# Antibody substitutions against the Dph4 J domain

The target was the J domain of diphthamide biosynthesis protein 4 (Dph4) from Yarrowia lipolytica.

Target sequence: NHYTILGLSEPPHVPELTSADLKTAYKQALLKNHPDKLQEREAYTGSVQITAITTAYACLSNSKLKKEYDLSL

Starting antibody Fv, with heavy and light chains each numbered sequentially: VH: QVQLVQSGAEVKKPGASVKVSCKASGYTFTDYYMHWVRQAPGQGLEWMGYINPNSGRPSYHQNFKDRVTMTRDTSISTAYMELSRLRSDDTAVYYCARDKYPYSPSGFMDIWGQGTTVTVSS VL: DIVMSQSPSSLSASVGDRVTITCKSSQSGPLSSALAVLIAWYQQKPGKSPKLLIYWGDYRESGVPDRFSGSGSGTDFTLTISSLQPEDFATYYCQQTFTGITFGQGTKLEIK

All structures and outcomes came from comparing computer predictions, and none was measured.

## Contacts from target Lys27 to Thr54

The heavy Y33D variant was predicted to bind about as well as the start, which remained the running best. Heavy Tyr33 had hydrogen-bonded to the backbone of target Asp36, whereas aspartate put a like charge beside that residue. Heavy Tyr50 and Ser104 also lost contacts, perhaps offset by new packing of heavy Tyr103 against target Lys37.

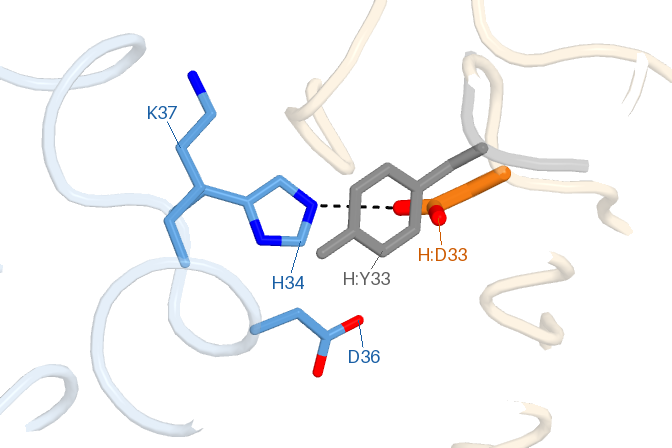
Heavy Y33D near target His34, Asp36 and Lys37, with the old side chain gray, the new one orange and target residues blue. Only one of the repeated predictions is pictured each time, with dashes for its possible hydrogen bonds; a bond that most other predictions lack is treated as absent in the text.

The next candidate, heavy Y101E, was predicted to reduce affinity and was set aside. Heavy Tyr101 had rested against target Leu31. The glutamate could not be placed reliably, so the structure offered no firm explanation.

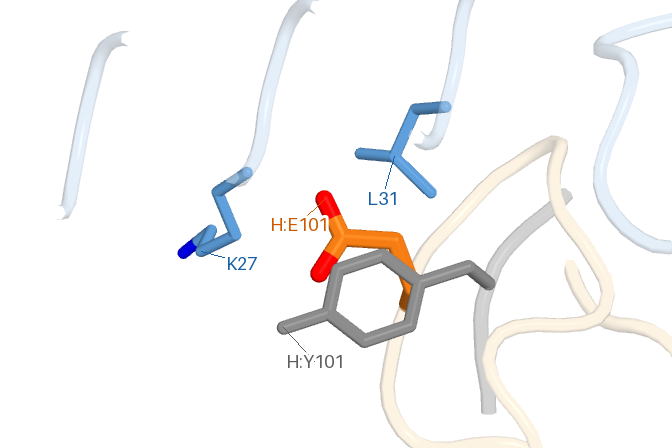
Heavy Y101E with target Lys27 and Leu31.

With heavy P105Q/light W56Q, the modelled interaction was severely undermined. Heavy Pro105 had lain against target His34, and light Trp56 against target Lys27 and Leu31. Neither glutamine had a dependable position. Losing two packing rings plausibly hurt, but their separate effects were unknown.

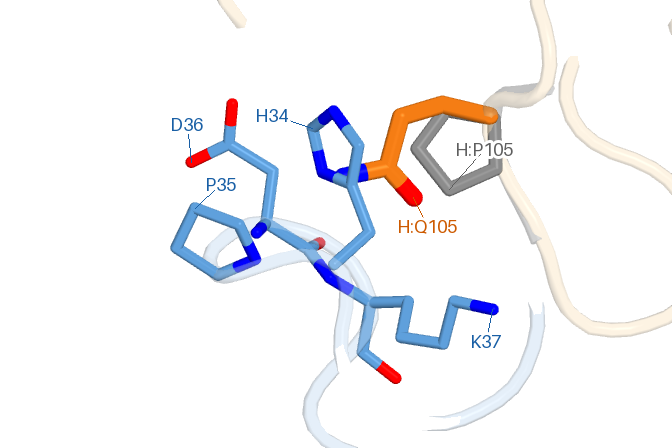
Heavy P105Q, laid onto the earlier design's pose, with target His34, Pro35, Asp36 and Lys37.

After light Y59E/F98L, predicted binding improved, and this candidate became the running best. Light Glu59 formed a salt bridge to target Lys27 in place of the tyrosine's hydrogen bond. Light Leu98 packed against target Thr54 as phenylalanine had, while light Ala34 lost its packing against target Tyr26. The charge pair was a plausible source of the gain, although neither substitution was tried alone.

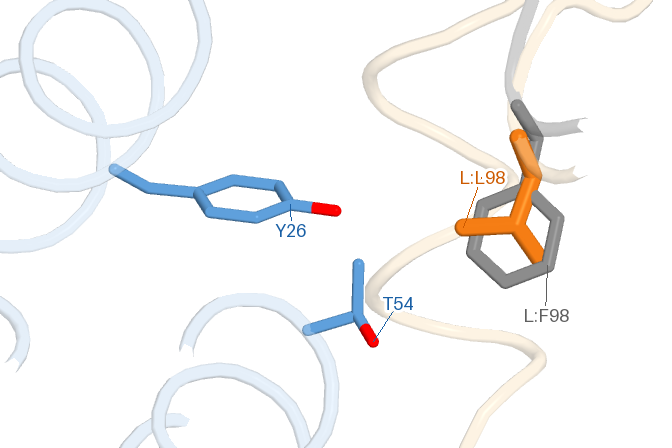
Light F98L with target Tyr26 and Thr54.

## The heavy CDR3 loop

For heavy Y101E/Y103G, the predicted change in binding was negligible, and the pair was not kept. Heavy Glu101 retained packing against target Leu31, and heavy Gly103 grazed target Lys37, where the tyrosine had made no lasting contact. New hydrogen bonds from heavy Asn52 to target Glu40 and heavy Ser59 to target Asp36 may have balanced packing lost by light Val37 and Leu98. Either the glycine or the altered light chain could explain why Y101E was tolerated this time.

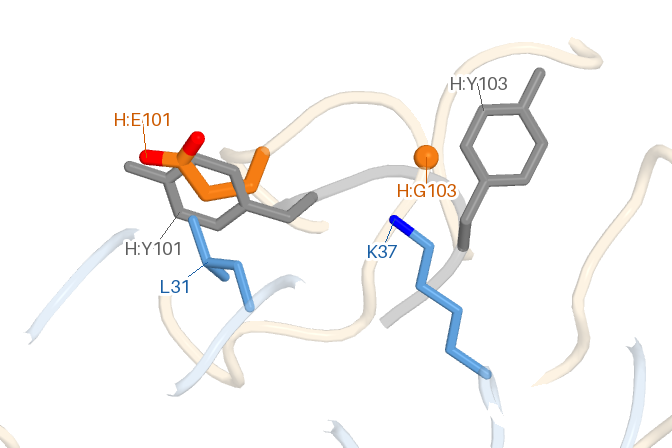
Heavy Y101E/Y103G with target Leu31 and Lys37.

The heavy S106I variant was predicted to bind better and became the running best. Heavy Ser106 had scarcely reached target Leu31, whereas isoleucine packed against both target Leu30 and Leu31. A larger, nonpolar side chain probably suited these neighboring helix leucines because it shielded more of their surface from water.

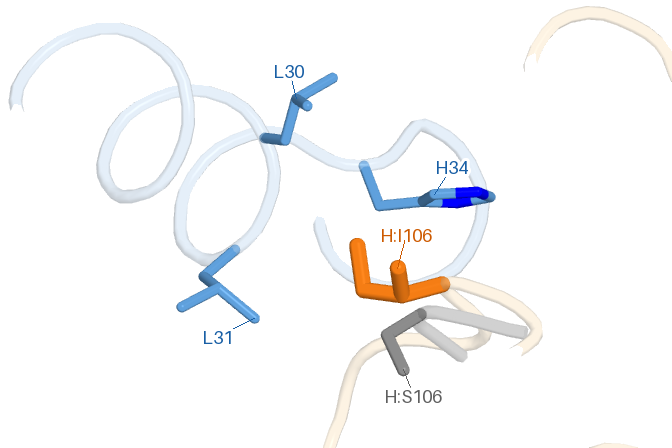
Heavy S106I with target Leu30, Leu31 and His34.

Heavy P105E was classed as neutral for predicted affinity and was not kept. Glutamate preserved the proline's packing against target His34, added a hydrogen bond to it and reached target Pro35. Heavy Asn52 gained a hydrogen bond to target Asp36, while heavy Ser104 traded its bond to the target Leu31 backbone for packing against target His34. The extra contacts brought no evident benefit.

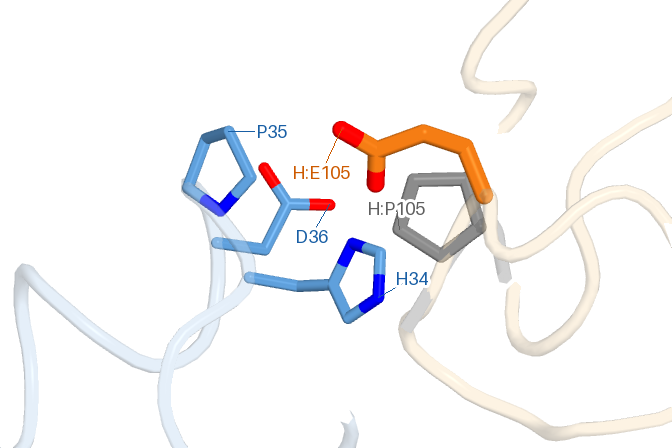
Heavy P105E with target His34, Pro35 and Asp36.

Heavy S104N left the modelled interaction undisturbed and the running best unchanged. Serine and asparagine both hydrogen-bonded to the backbone of target Leu31, suggesting that either small polar residue could fill the role.

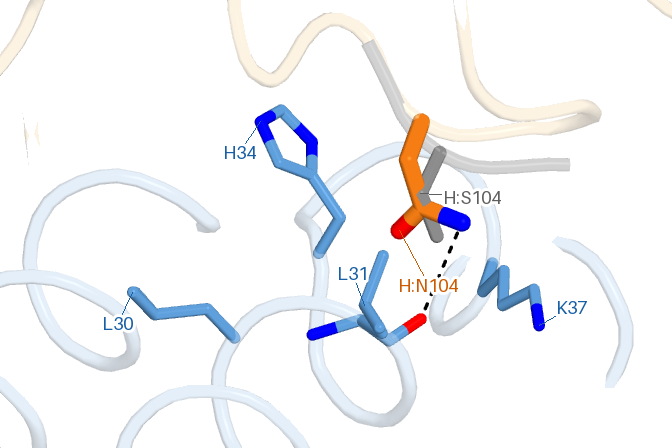
Heavy S104N with target Leu30, Leu31, His34 and Lys37.

## The target's helices and the His34 loop

After light P30I, predicted binding deteriorated. Isoleucine kept the proline's contact with target Leu65 and added one with target Ala58, so the cost may have come from losing proline's restraint on the loop. Heavy Ser104 also lost its bond to the target Leu31 backbone, but that loss had been tolerated with heavy P105E.

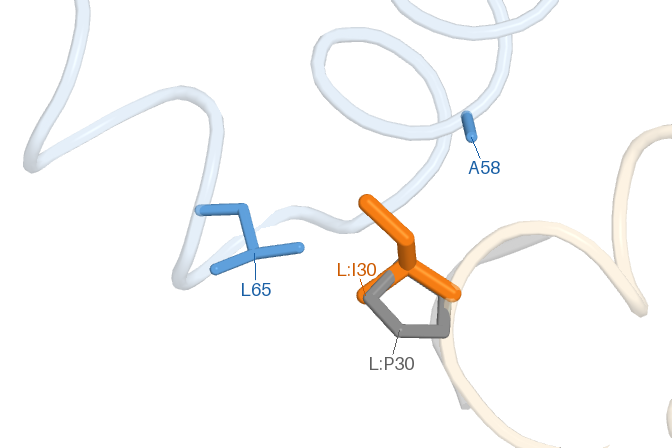
Light P30I with target Ala58 and Leu65.

For heavy Y101L, the prediction was a decrease in binding. Leucine still lay against target Leu31, as tyrosine had, so the contacts did not explain the result. Being nonpolar was apparently not enough at this position.

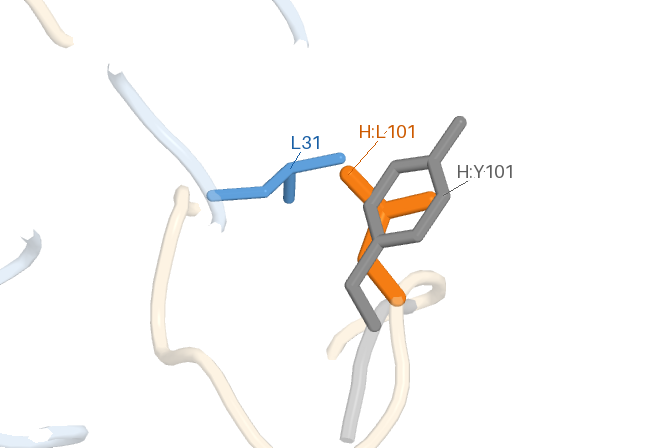
Heavy Y101L with target Leu31.

The light E59F variant was predicted to bind worse than the running best. The salt bridge to target Lys27 gave way to a glancing contact. Phenylalanine offers neither glutamate's charge nor tyrosine's hydroxyl, which supported the inference that this lysine preferred a polar, ideally acidic, partner.

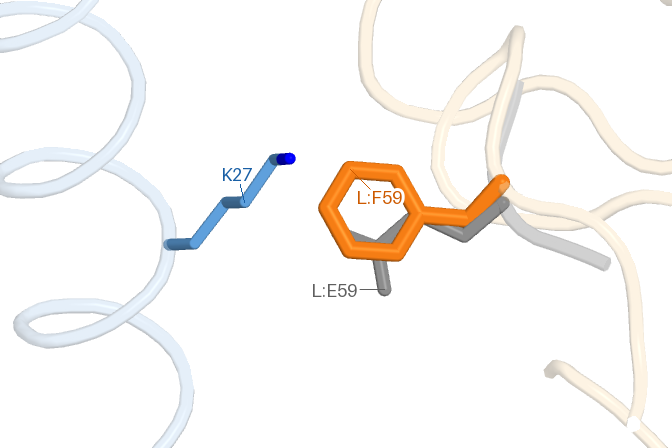
Light E59F with target Lys27.

Light S33W was classed as affinity-reducing in the prediction. Light Ser33 had hydrogen-bonded to target Ser61, while tryptophan only brushed target Tyr57 and Ser61. The large ring seemed to find too little packing to repay the lost bond.

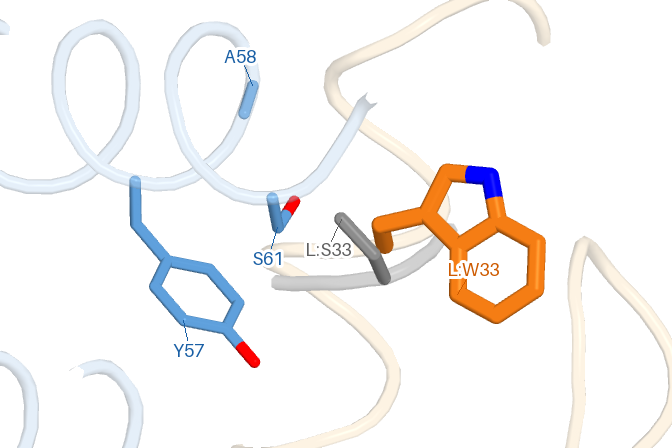
Light S33W with target Tyr57, Ala58 and Ser61.

With heavy P105N, the computed interaction was essentially undisturbed, and the running best kept its proline. Asparagine maintained the packing against target His34 and added backbone and side-chain hydrogen bonds to it, while heavy Ser104 lost its bond to target Leu31. As with glutamate here, the new bonds may only have covered that loss and the cost of shedding water.

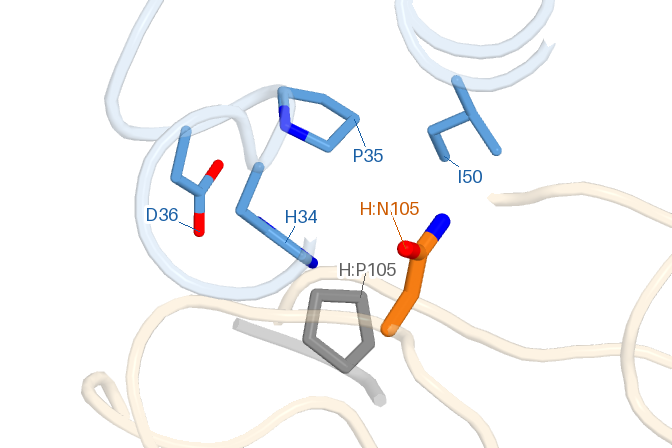
Heavy P105N with target His34, Pro35, Asp36 and Ile50.

Predicted binding deteriorated after light S33P. Proline lacked the serine's hydrogen bond to target Ser61 and merely skimmed target Tyr57, Ala58 and Ser61. Heavy Ser104, heavy Ile106 and light Pro30 lost contacts too. Two very different replacements had now fared worse, pointing to a role for the serine hydroxyl.

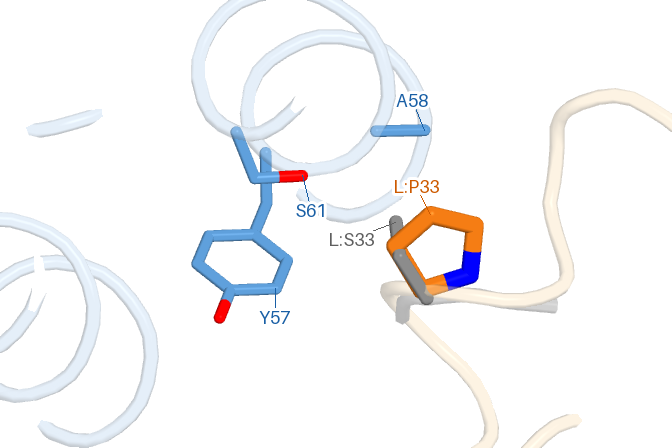
Light S33P with target Tyr57, Ala58 and Ser61.

For light L31S, the computed change in binding was a decrease. Light Leu31 had packed against target Thr54, but serine made only faint contact with target Ala58, and the binder shifted on the target. The leucine's nonpolar bulk probably helped seat this loop against the helix.

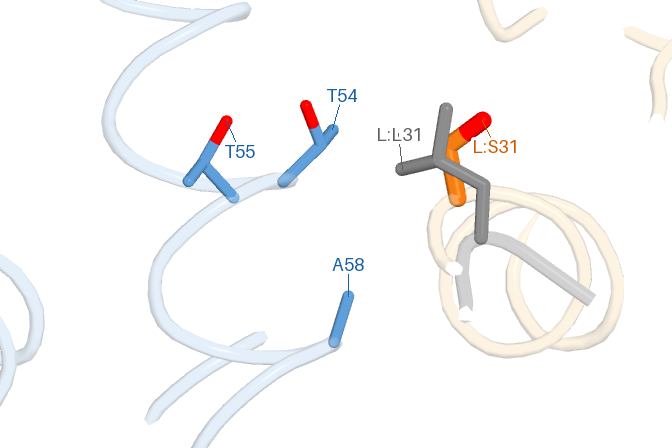
Light L31S with target Thr54, Thr55 and Ala58.

The light L38I variant was expected to bind less well. Light Leu38 had rested on target Leu30, which isoleucine hardly reached, and light Pro30 lost its contact with target Leu65. Isoleucine is the same size as leucine but branches closer to the backbone, so shape was the likely cause.

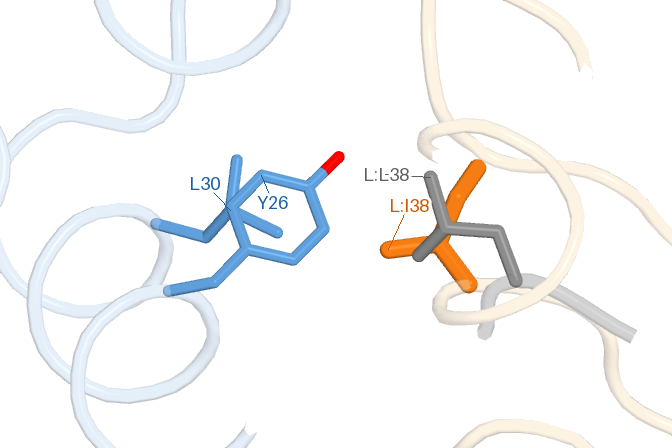
Light L38I with target Tyr26 and Leu30.

Light A34I greatly undermined the predicted interaction. Packing against target Thr54 survived, but the alanine's backbone hydrogen bond to target Tyr26 disappeared and the binder moved. New contacts with target His34 and Lys37 came alongside lost packing against target Leu30, Asp36 and Leu65. The site probably had too little room for a branched side chain.

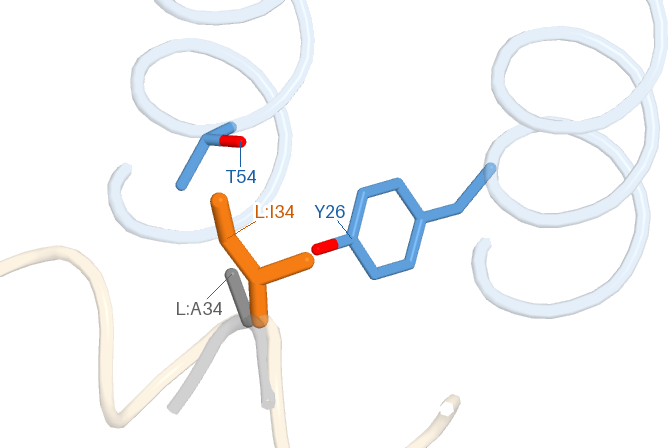
Light A34I, with the old binder laid onto the new pose, beside target Tyr26 and Thr54.

## The heavy CDR2 loop

After heavy N52S, predicted binding improved, and this candidate became the running best. Heavy Asn52 had lacked a stable target contact, whereas serine hydrogen-bonded to target Asp36. The binder shifted, with heavy Asn54 and Ser55 also bonding to that aspartate and heavy Ser104 to the backbone of target Asn33. Heavy Tyr33 no longer packed against target Asp36, nor light Leu38 against target Leu30. The shorter side chain may have let the loop gather its hydrogen-bond donors around the acidic residue.

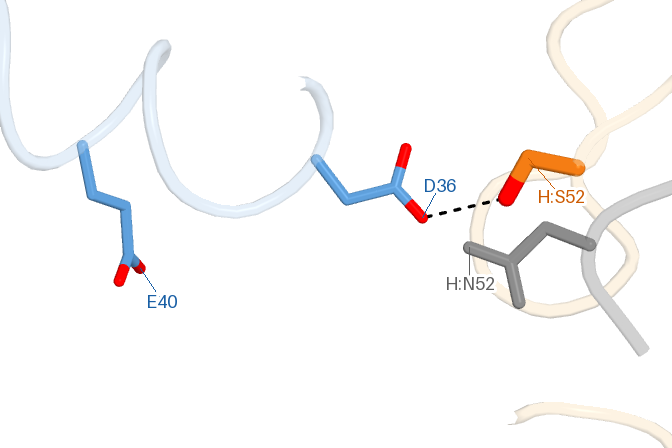
Heavy N52S with target Asp36 and Glu40.

## The whole interface

The overall best design carried heavy N52S/S106I and light Y59E/F98L. It was predicted to bind far better than the start, and its interface was modelled with confidence.

Final sequence: VH: QVQLVQSGAEVKKPGASVKVSCKASGYTFTDYYMHWVRQAPGQGLEWMGYISPNSGRPSYHQNFKDRVTMTRDTSISTAYMELSRLRSDDTAVYYCARDKYPYSPIGFMDIWGQGTTVTVSS VL: DIVMSQSPSSLSASVGDRVTITCKSSQSGPLSSALAVLIAWYQQKPGKSPKLLIYWGDERESGVPDRFSGSGSGTDFTLTISSLQPEDFATYYCQQTLTGITFGQGTKLEIK

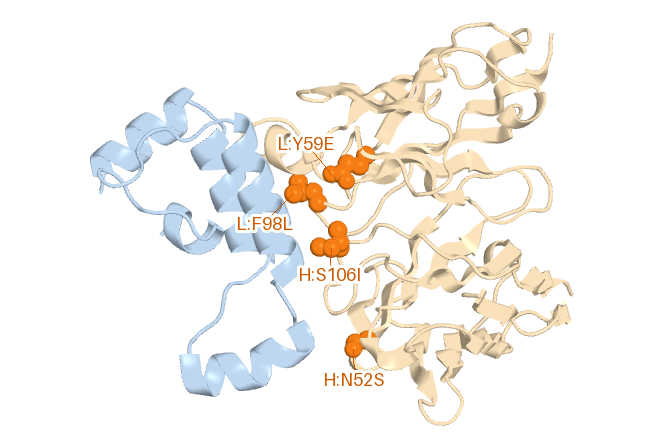
The final complex, with the target pale blue, the binder pale orange and side chains that differ from the start as orange spheres.

The predictions favored nonpolar cover for target Leu30 and Leu31, supplied by heavy Ile106, heavy Tyr101 and light Trp56. Around that patch, they favored acidic residues at light 58 and 59 opposite target Lys23 and Lys27, and small hydrogen-bond donors at heavy 52, 54 and 55 around target Asp36. In light CDR1, the preferred residues were Pro30, Leu31, Ser33, a small Ala34 and Leu38, with light Val37 providing further packing. Heavy 104 and 105 tolerated the polar replacements tried singly, without gain.

The predictions argued against adding bulk at light 33 or 34, shrinking light Leu31, placing isoleucine at light 30 or 38, and leaving target Lys27 without a polar partner. They also disfavored replacing heavy Tyr101 alone with leucine or glutamate, or heavy Pro105 and light Trp56 together with glutamine. Matching side-chain shape and charge to each site appeared to matter more than simply adding contacts.